The target is a DUF1285 domain-containing protein from Psychrobacter, or possibly one domain of it. The site combines a helical stretch with neighbouring strands and loops, and the binder is a 64-residue minibinder.

Target sequence: MNDSTKPQNDFQNPQSDQTSTPDQTSNFDQNSQSDTDPLDSAMAHLSQYLKSATEQQQSLQIPPLKDWHPTQIGKIDIVIKANGDWWHEGRPIARKSLVRLFASVLWQEVIDGKITYFLKTPVQKLKIHVEDAPLLVNDVAVVMDKDVSFLEFSTTTGDVFRLDAEHPIGLRPFYPPSLAQKTLINDPDIRPYILVRDQLTALINRNTFYHLIDIGELVEVGGQSSLLLTSGGKNYRLVMPKLDKNFY

Starting binder: MRGPMTGKDIRDEAEAARLKKVIRVLAAELNEDLDIADRSLPILRLTYDIYADRYERVFIRGEQ

Predicted complex (target, then binder):
Amino acid sequence: MNDSTKPQNDFQNPQSDQTSTPDQTSNFDQNSQSDTDPLDSAMAHLSQYLKSATEQQQSLQIPPLKDWHPTQIGKIDIVIKANGDWWHEGRPIARKSLVRLFASVLWQEVIDGKITYFLKTPVQKLKIHVEDAPLLVNDVAVVMDKDVSFLEFSTTTGDVFRLDAEHPIGLRPFYPPSLAQKTLINDPDIRPYILVRDQLTALINRNTFYHLIDIGELVEVGGQSSLLLTSGGKNYRLVMPKLDKNFY
Amino acid sequence: MRGPMTGKDIRDEAEAARLKKVIRVLAAELNEDLDIADRSLPILRLTYDIYADRYERVFIRGEQ
């Protein structure tokens, strides 16, 4: 009761009314008796949405990242390891649904000539660390679309896409982070990568790359071996990159 | 001894309490693992930002 000896609420929505509280207030803002804060009602609906989304394992949904202009610029201690695992404050993020959620908001920019990675939301842009590639391919399949075969790739975080001109594949050297400031080593690890979205690349994991070799054809042209892949009626070749030892 | 609270101080405390309530609901829905070390607050905020945007786009703006 308070100074509102009871409100009566001409406005709406009830609550399962009423039987008769004989008193009225015109305000829903007080939560002392039975008023519901609009934020609390929205949060209850959000909670139901989150429960449903988690149980259904929703497909990856990429939001309109480029339309967001967050004002809170910072960093978060998240590391995407070279093997594709996500760590926060030195501990693995074990819940795959959370990793998938965060991967949906991966963002990159070139700052001072260097690729910098972020998780971006409408209110925050948070710098993260990526040891190799921000995404990891763990499956490939041959799929048919109108009598044309495509190679379809899947990432550990829910991307599904095809090898085509918008998603080029290639081999590149990988330099371990502990050697990033040193001269190039003479025998770097050569790894396969594919462009996924928004300039974000994925490493193709070892088992998937072996599967890709079985799907494709090893060919030799001019004394150089390459892997020939066919997708969408077009040919794509994986060749060993040239390592320029004179750049140091 | 601290001086009396201003109206802005009261609003800031109320907003902080609402944020804590939101974070608790989110942690309960996502897993107590996010709550175990209380180091999860930055993760919970990030998760909230993403899902709040999805909710707004789908249920308030009618987007897909």
């Amino acid at each position: 009761m308070n100074d509102s000896t009871k409100p009566q609420n001409d406005f709406q929505n009830p609550q399962s009314d009423q039987t008769s509280t004989p008193d009225q207030t015109s305000n829903f803002d007080q939560n002392s008796q039975s008023d519901t804060d609009p934020l609390d009602s929205a949060m209850a609906h959000l909670s139901q949405y989150l429960k449903s989304a988690t149980e259904q394992q929703q497909s990856l949904q990429i939001p309109p990242l480029k339309d967001w202009h967050p004002t809170q610029i910072g960093k978060i201690d998240i590391v995407i390891k070279a093997n594709g695992d996500w760590w926060h404050e030195g501990r693995p993020i074990a819940r795959k649904s959370l990793v998938r959620l965060f991967a949906s908001v991966l963002w990159q920019e070139v700052i001072d000539g260097k690729i910098t990675y972020f998780l971006k939301t409408p209110v925050q842009k948070l710098k993260i660390h990526v040891e190799d590639a921000p995404l990891l391919v763990n499956d490939v399949a041959v799929v048919m679309d109108k009598d044309v075969s495509f190679l379809e790739f899947s990432t550990t975080t829910g991307d599904v896409f095809r090898l085509d001109a918008e998603h080029p594949i290639g081999l590149r050297p990988f330099y371990p982070p502990s050697l990033a400031q040193k001269t190039l080593i003479n025998d770097p690890d050569i790894r396969p990568y594919i462009l996924v979205r928004d300039q974000l690349t994925a490493l193709i994991n070892r088992n998937t790359f072996y599967h890709l070799i079985d799907i494709g054809e090893l060919v030799e042209v001019g004394g150089q071996s390459s892997l020939l892949l066919t997708s969408g009626g077009k040919n794509y070749r994986l060749v060993m990159p040239k390592l320029d030892k004179n750049f140091y | 001894m601290r001086g009396p609270m201003t109206g802005k101080d009261i609003r800031d405390e109320a907003e902080a309490a609402r944020l804590k309530k939101v974070i608790r609901v989110l942690a309960a829905e996502l897993n107590e693992d996010l709550d175990i070390a209380d180091r999860s607050l930055p993760i919970l905020r990030l998760t909230y930002d993403i899902y709040a945007d999805r909710y707004e786009r789908v249920f308030i703006r009618g987007e897909q």

Every structure and binding effect described here is calculated, not measured. Swaps always name binder residues, and each design is built from and compared with the reference, the best design so far.

## Design 1

Val25→Thr + Glu29→Met + Tyr51→His changes both binder helices. Val25 grazes the target's Ser47, Glu29 rests on its Lys51, and Tyr51 packs against its Leu50 and Leu101. Predicted binding is sharply reduced. No reliable pose emerges, and the three effects cannot yet be separated.

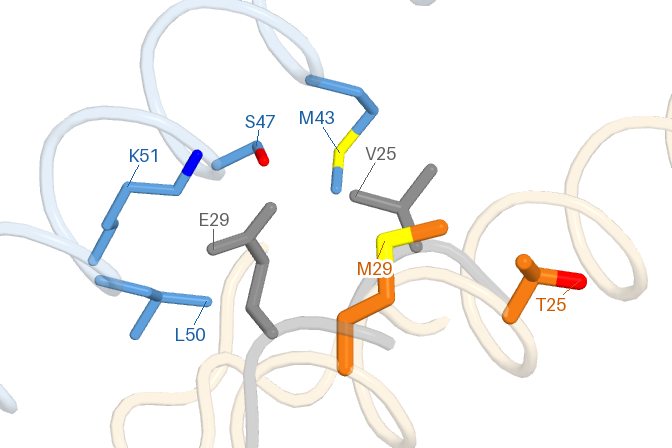
Glu29→Met and Val25→Thr overlaid on the earlier pose near target Ser47 and Lys51, with old side chains gray, new ones orange and target residues blue. These views use one predicted model apiece and draw its polar contacts as dashes; the text counts only contacts that most of the models share.

## Design 2

Leu46→Ala shortens a second-helix side chain that contacts the target's Phe102 and Leu119. This is a poorer predicted binder, with an uncertain placement. Alanine's lone methyl group probably leaves this hydrophobic patch underfilled.

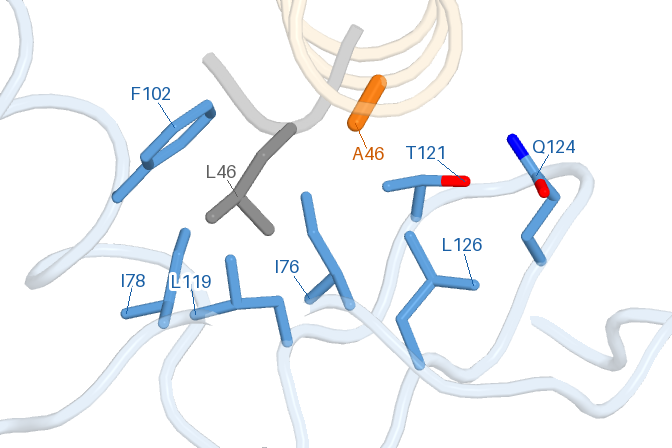
Leu46→Ala beside target Phe102, Leu119 and Leu126.

## Design 3

In Arg18→Glu + Ile43→Gln, the arginine forms a salt bridge with target Asp37 and touches Leu39, while the isoleucine lies against target Ile78, His88 and Phe102. The design badly underperforms in silico and has no dependable pose. Either the reversed charge or a polar amide on a largely nonpolar surface could be responsible.

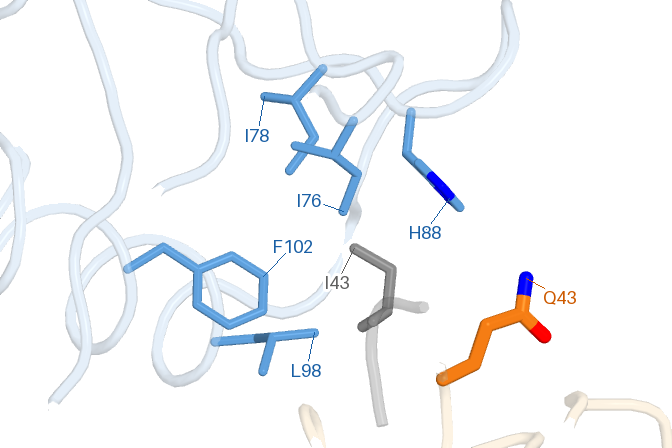
Ile43→Gln overlaid on the earlier pose, with target Ile78, His88 and Phe102.

## Design 4

Tyr51→His now comes alone, replacing the ring that packs on target Leu50 and Leu101. The calculation strongly disfavors it and cannot place the binder with confidence. Smaller, more polar histidine likely suits these leucines poorly, and this swap would suffice to explain Design 1.

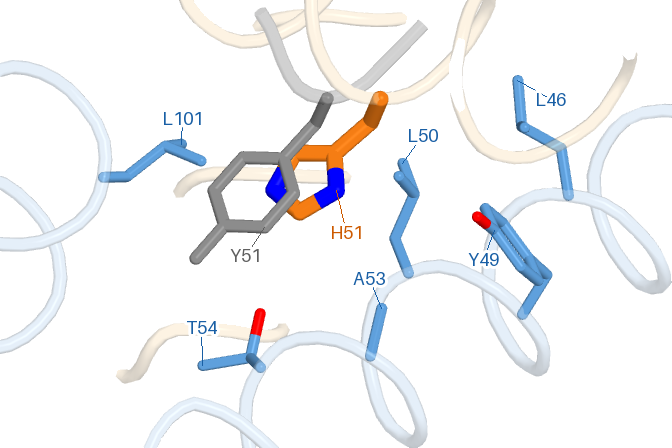
Tyr51→His near target Leu50 and Leu101.

## Design 5

Arg39→Met alters a loop residue that touches target Glu89 but also sits near the positive charge of target Arg91. Predicted affinity is higher, and this becomes the reference. The binder adopts a different pose, with Met39 against target Leu98. Trading charge repulsion for hydrophobic packing plausibly explains the gain.

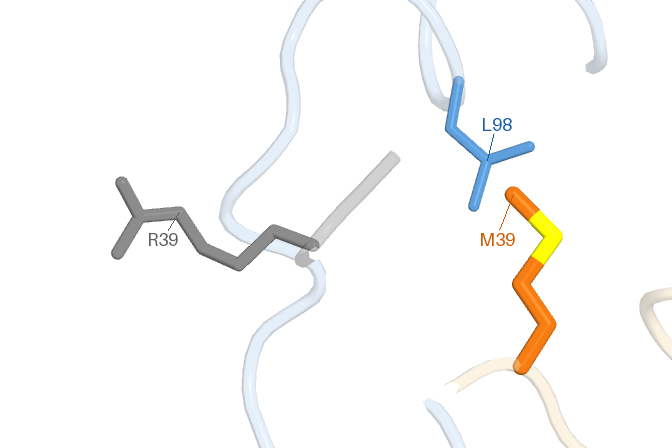
Arg39→Met beside target Leu98, with the old binder overlaid on the new pose.

## Design 6

Ser40→Asp + Thr47→Ser replaces a loop serine hydrogen-bonded to target His88 and a helical threonine that only brushes target Leu98, Leu101 and Phe102. Predicted binding improves, so both swaps carry forward. In a shifted pose, Asp40 keeps the hydrogen bond and also packs on His88, while Ser47 remains in faint contact. The carboxylate may be a better partner for histidine, though neither swap is tested alone.

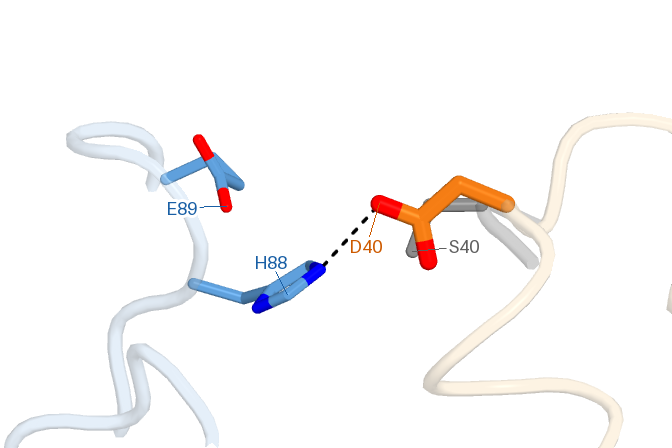
Ser40→Asp with target His88 and Glu89.

## Design 7

Glu32→Phe puts an aromatic ring at a loop position with no lasting target contact. The design underperforms in silico. The pose moves and Phe32 finds no steady partner either, so the contacts leave the loss unexplained.

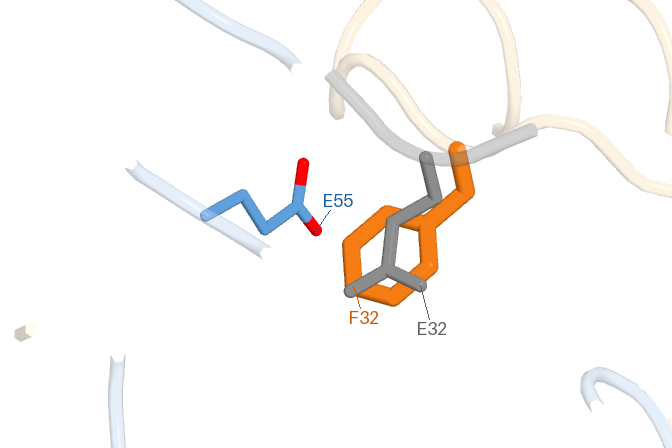
Glu32→Phe near target Glu55.

## Design 8

Leu46→Ile + Asp49→Gln + Tyr51→Leu reworks the second helix. Leu46 touches target Phe102 and Leu119, Asp49 hydrogen-bonds to target Thr121 and Gln124, and Tyr51 now leans on target Leu101. The result is a better predicted binder and the new reference.

Ile46 keeps Phe102 and exchanges Leu119 for Leu126. Gln49 retains both hydrogen bonds and adds packing on Gln124, while Leu51 stays on Leu101. The backbone of binder Asp33 also gains a hydrogen bond to target Ser97. A closer overall fit seems likely, but no single swap can take the credit.

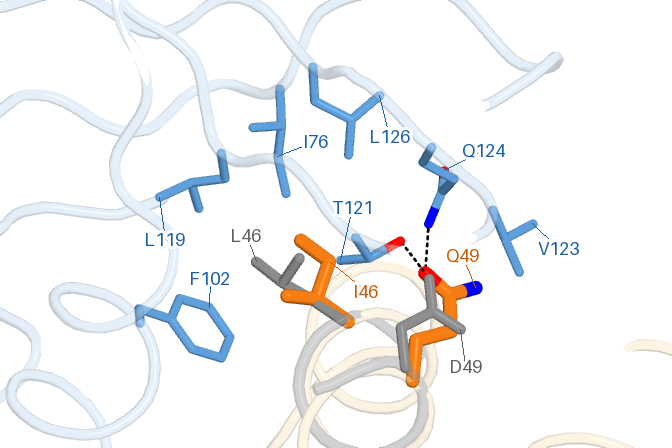
Asp49→Gln and Leu46→Ile among target Phe102, Thr121, Gln124 and Leu126.

## Design 9

Ile50→Thr introduces a hydroxyl into a side chain that packs on target Leu101, Phe102 and Val105. Predicted affinity is much lower. Thr50 holds only Leu101, suggesting that this cluster needs isoleucine's greater reach and nonpolar surface.

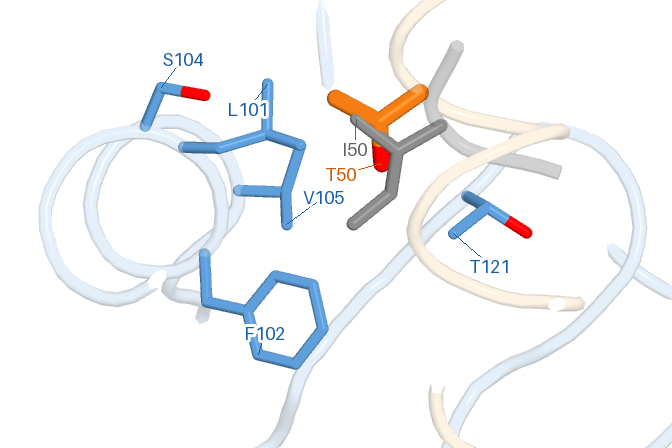
Ile50→Thr facing target Leu101, Phe102 and Val105.

## Design 10

Ser47→Glu enlarges the residue that skims target Leu98, Leu101 and Phe102. Predicted binding falls steeply, and no trustworthy pose remains. Glutamate probably crowds the interface or buries an unpaired charge, so even a light contact can be restrictive.

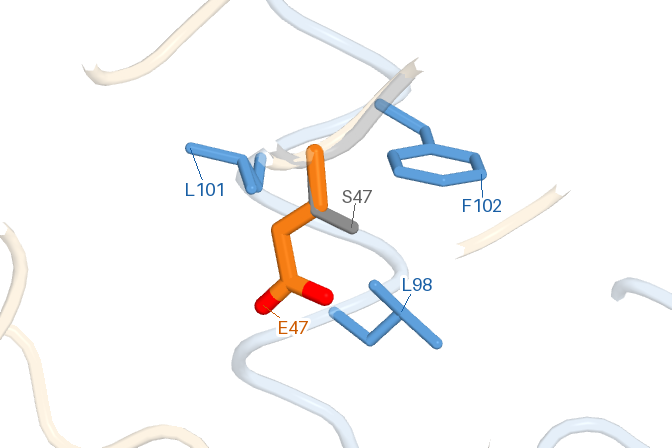
Ser47→Glu overlaid on the earlier pose, with target Leu98, Leu101 and Phe102.

## Design 11

Asp33→Asn + Asp53→Phe + Gln64→Thr involves the backbone link to target Ser97, an aspartate against target Trp68 and Pro122, and a terminal residue without steady contact. The calculation disfavors the combination. Asn33 keeps its bond and Phe53 additionally reaches target Pro63 and Pro64, but binder Arg57 loses those prolines as the pose shifts. The ring may simply displace an existing contact, and a new hydrogen bond from binder Arg54 to target Ser104 does not make up the loss.

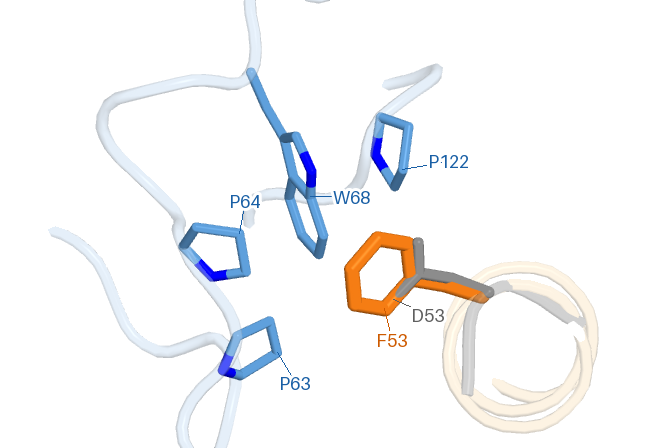
Asp53→Phe among target Pro63, Pro64, Trp68 and Pro122.

## Design 12

Asp9→Glu + Ser47→Thr + Leu51→Tyr changes a residue with no steady target contact and restores two starting residues. Ser47 lightly meets target Leu98, Leu101 and Phe102, and Leu51 packs on Leu101. Predicted binding is reduced. Thr47 and Tyr51 keep those partners, but binder Asp33 loses its bond to target Ser97. That bond arrived alongside Leu51, hinting that tyrosine's bulk hinders it.

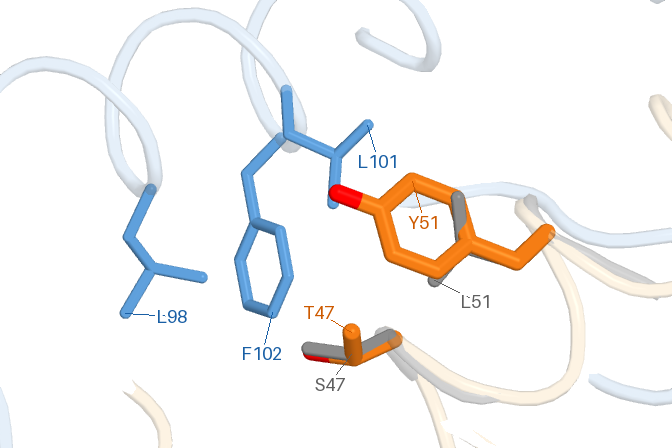
Ser47→Thr and Leu51→Tyr beside target Leu98, Leu101 and Phe102.

## Design 13

In Gly3→Arg + Ile43→Thr, the glycine has no stable partner, whereas the isoleucine contacts target His88, Leu98 and Phe102. This is a far poorer predicted binder. Thr43 loses Leu98, and binder Asp40 comes close to the like charge of target Glu89. Since Arg3 makes no steady contact, the smaller, polar residue at 43 is the likelier cause.

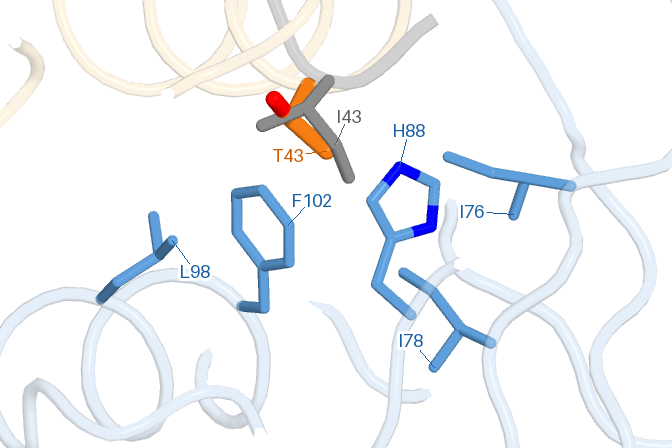
Ile43→Thr with target His88, Leu98 and Phe102.

## Design 14

Gln64→His changes the binder's last residue, which has no persistent target contact. Predicted binding is essentially unchanged, and the reference stays. The pose shifts, but His64 is also unengaged, consistent with a position outside the interface.

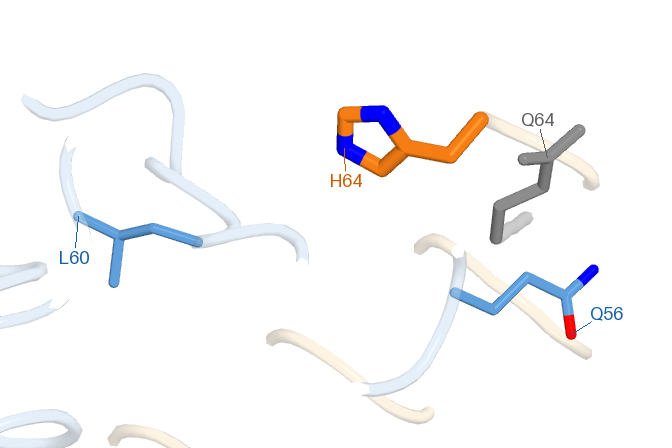
Gln64→His near target Gln56 and Leu60.

## Design 15

Leu51→Lys places a charge on the side chain resting against target Leu101. Predicted affinity drops substantially. Lys51 still touches Leu101, and binder Leu34 joins it, but the shifted pose brings binder Asp40 near target Glu89. As with histidine, polarity seems ill suited to this position.

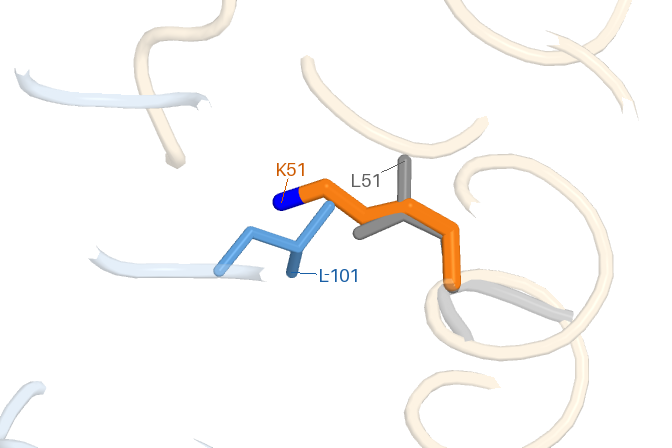
Leu51→Lys against target Leu101.

## Design 16

Asp33→Asn + Arg54→Lys + Arg57→Phe alters residues that contact the target's Ser97, Gln61 and Pro63–Pro64 pair, respectively. The design is heavily disfavored by the calculation. Asn33 keeps its backbone bond, but Lys54 makes only glancing contacts and Phe57 no steady ones. The pose shifts: binder Ile43 trades target Leu98 for Ile78, binder Gln49 leaves target Val123, and binder Asp40 nears target Glu89. The long arginines may help hold the helix in position.

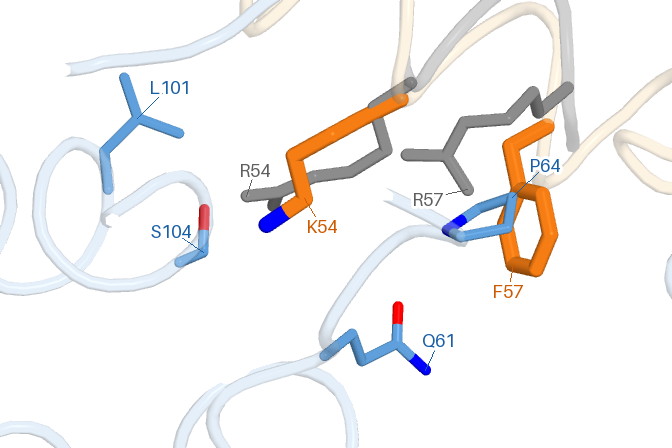
Arg54→Lys and Arg57→Phe near target Gln61, Pro64, Leu101 and Ser104.

## Design 17

Ile43→Leu + Leu51→Ile changes only side-chain branching. Ile43 packs on target His88, Leu98 and Phe102, and Leu51 on target Leu101. Predicted affinity is lower. In the shifted pose Ile51 retains Leu101, but Leu43 loses Leu98, as threonine did. Shape therefore appears to matter alongside hydrophobicity, although either swap could contribute.

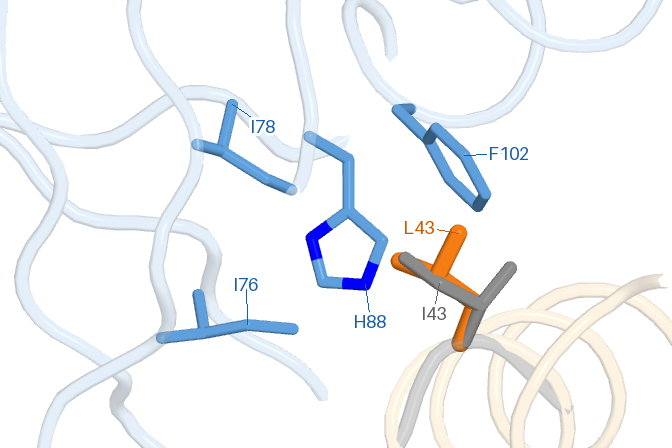
Ile43→Leu beside target Ile78, His88 and Phe102.

## The resulting binder

Design 8 is the best overall, carrying Arg39→Met + Ser40→Asp + Leu46→Ile + Thr47→Ser + Asp49→Gln + Tyr51→Leu. It far outperforms the start in silico, and its interface is predicted with confidence.

Final binder: MRGPMTGKDIRDEAEAARLKKVIRVLAAELNEDLDIADMDLPILRISYQILADRYERVFIRGEQ

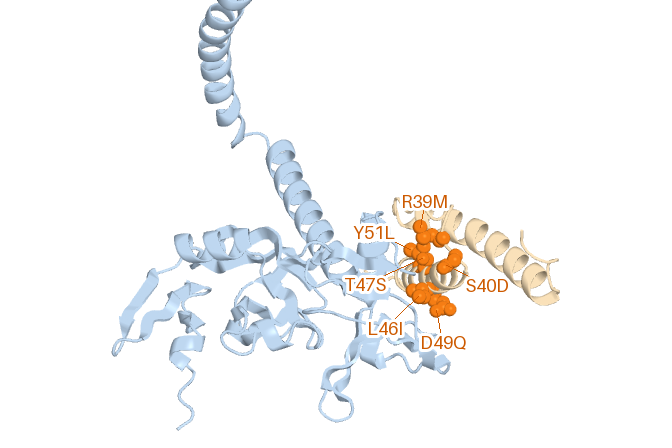
The final complex, with the target pale blue, the binder pale orange and side chains that differ from the start as orange spheres.

The predictions favor a hydrophobic core against target Leu98, Leu101, Phe102, Val105 and Leu126. The binder supplies it with methionine at 39, isoleucines at 43, 46 and 50, and leucine at 51, while position 47 stays small and uncharged.

Polar groups surround this core in the model. Binder Asp40 hydrogen-bonds to target His88, Gln49 to target Thr121 and Gln124, and the Asp33 backbone to target Ser97, while binder Asp35 forms a salt bridge with target Arg95. At the helix's far end, binder Asp53, Arg54 and Arg57 lie along the target's Trp68, Gln61 and nearby prolines.

The calculations argue against shrinking the core residues, making them polar, or placing glutamate at 47. They also suggest avoiding a positive charge near target Arg91, poses that bring binder Asp40 toward target Glu89, and swaps that cost binder Arg57 its proline contacts.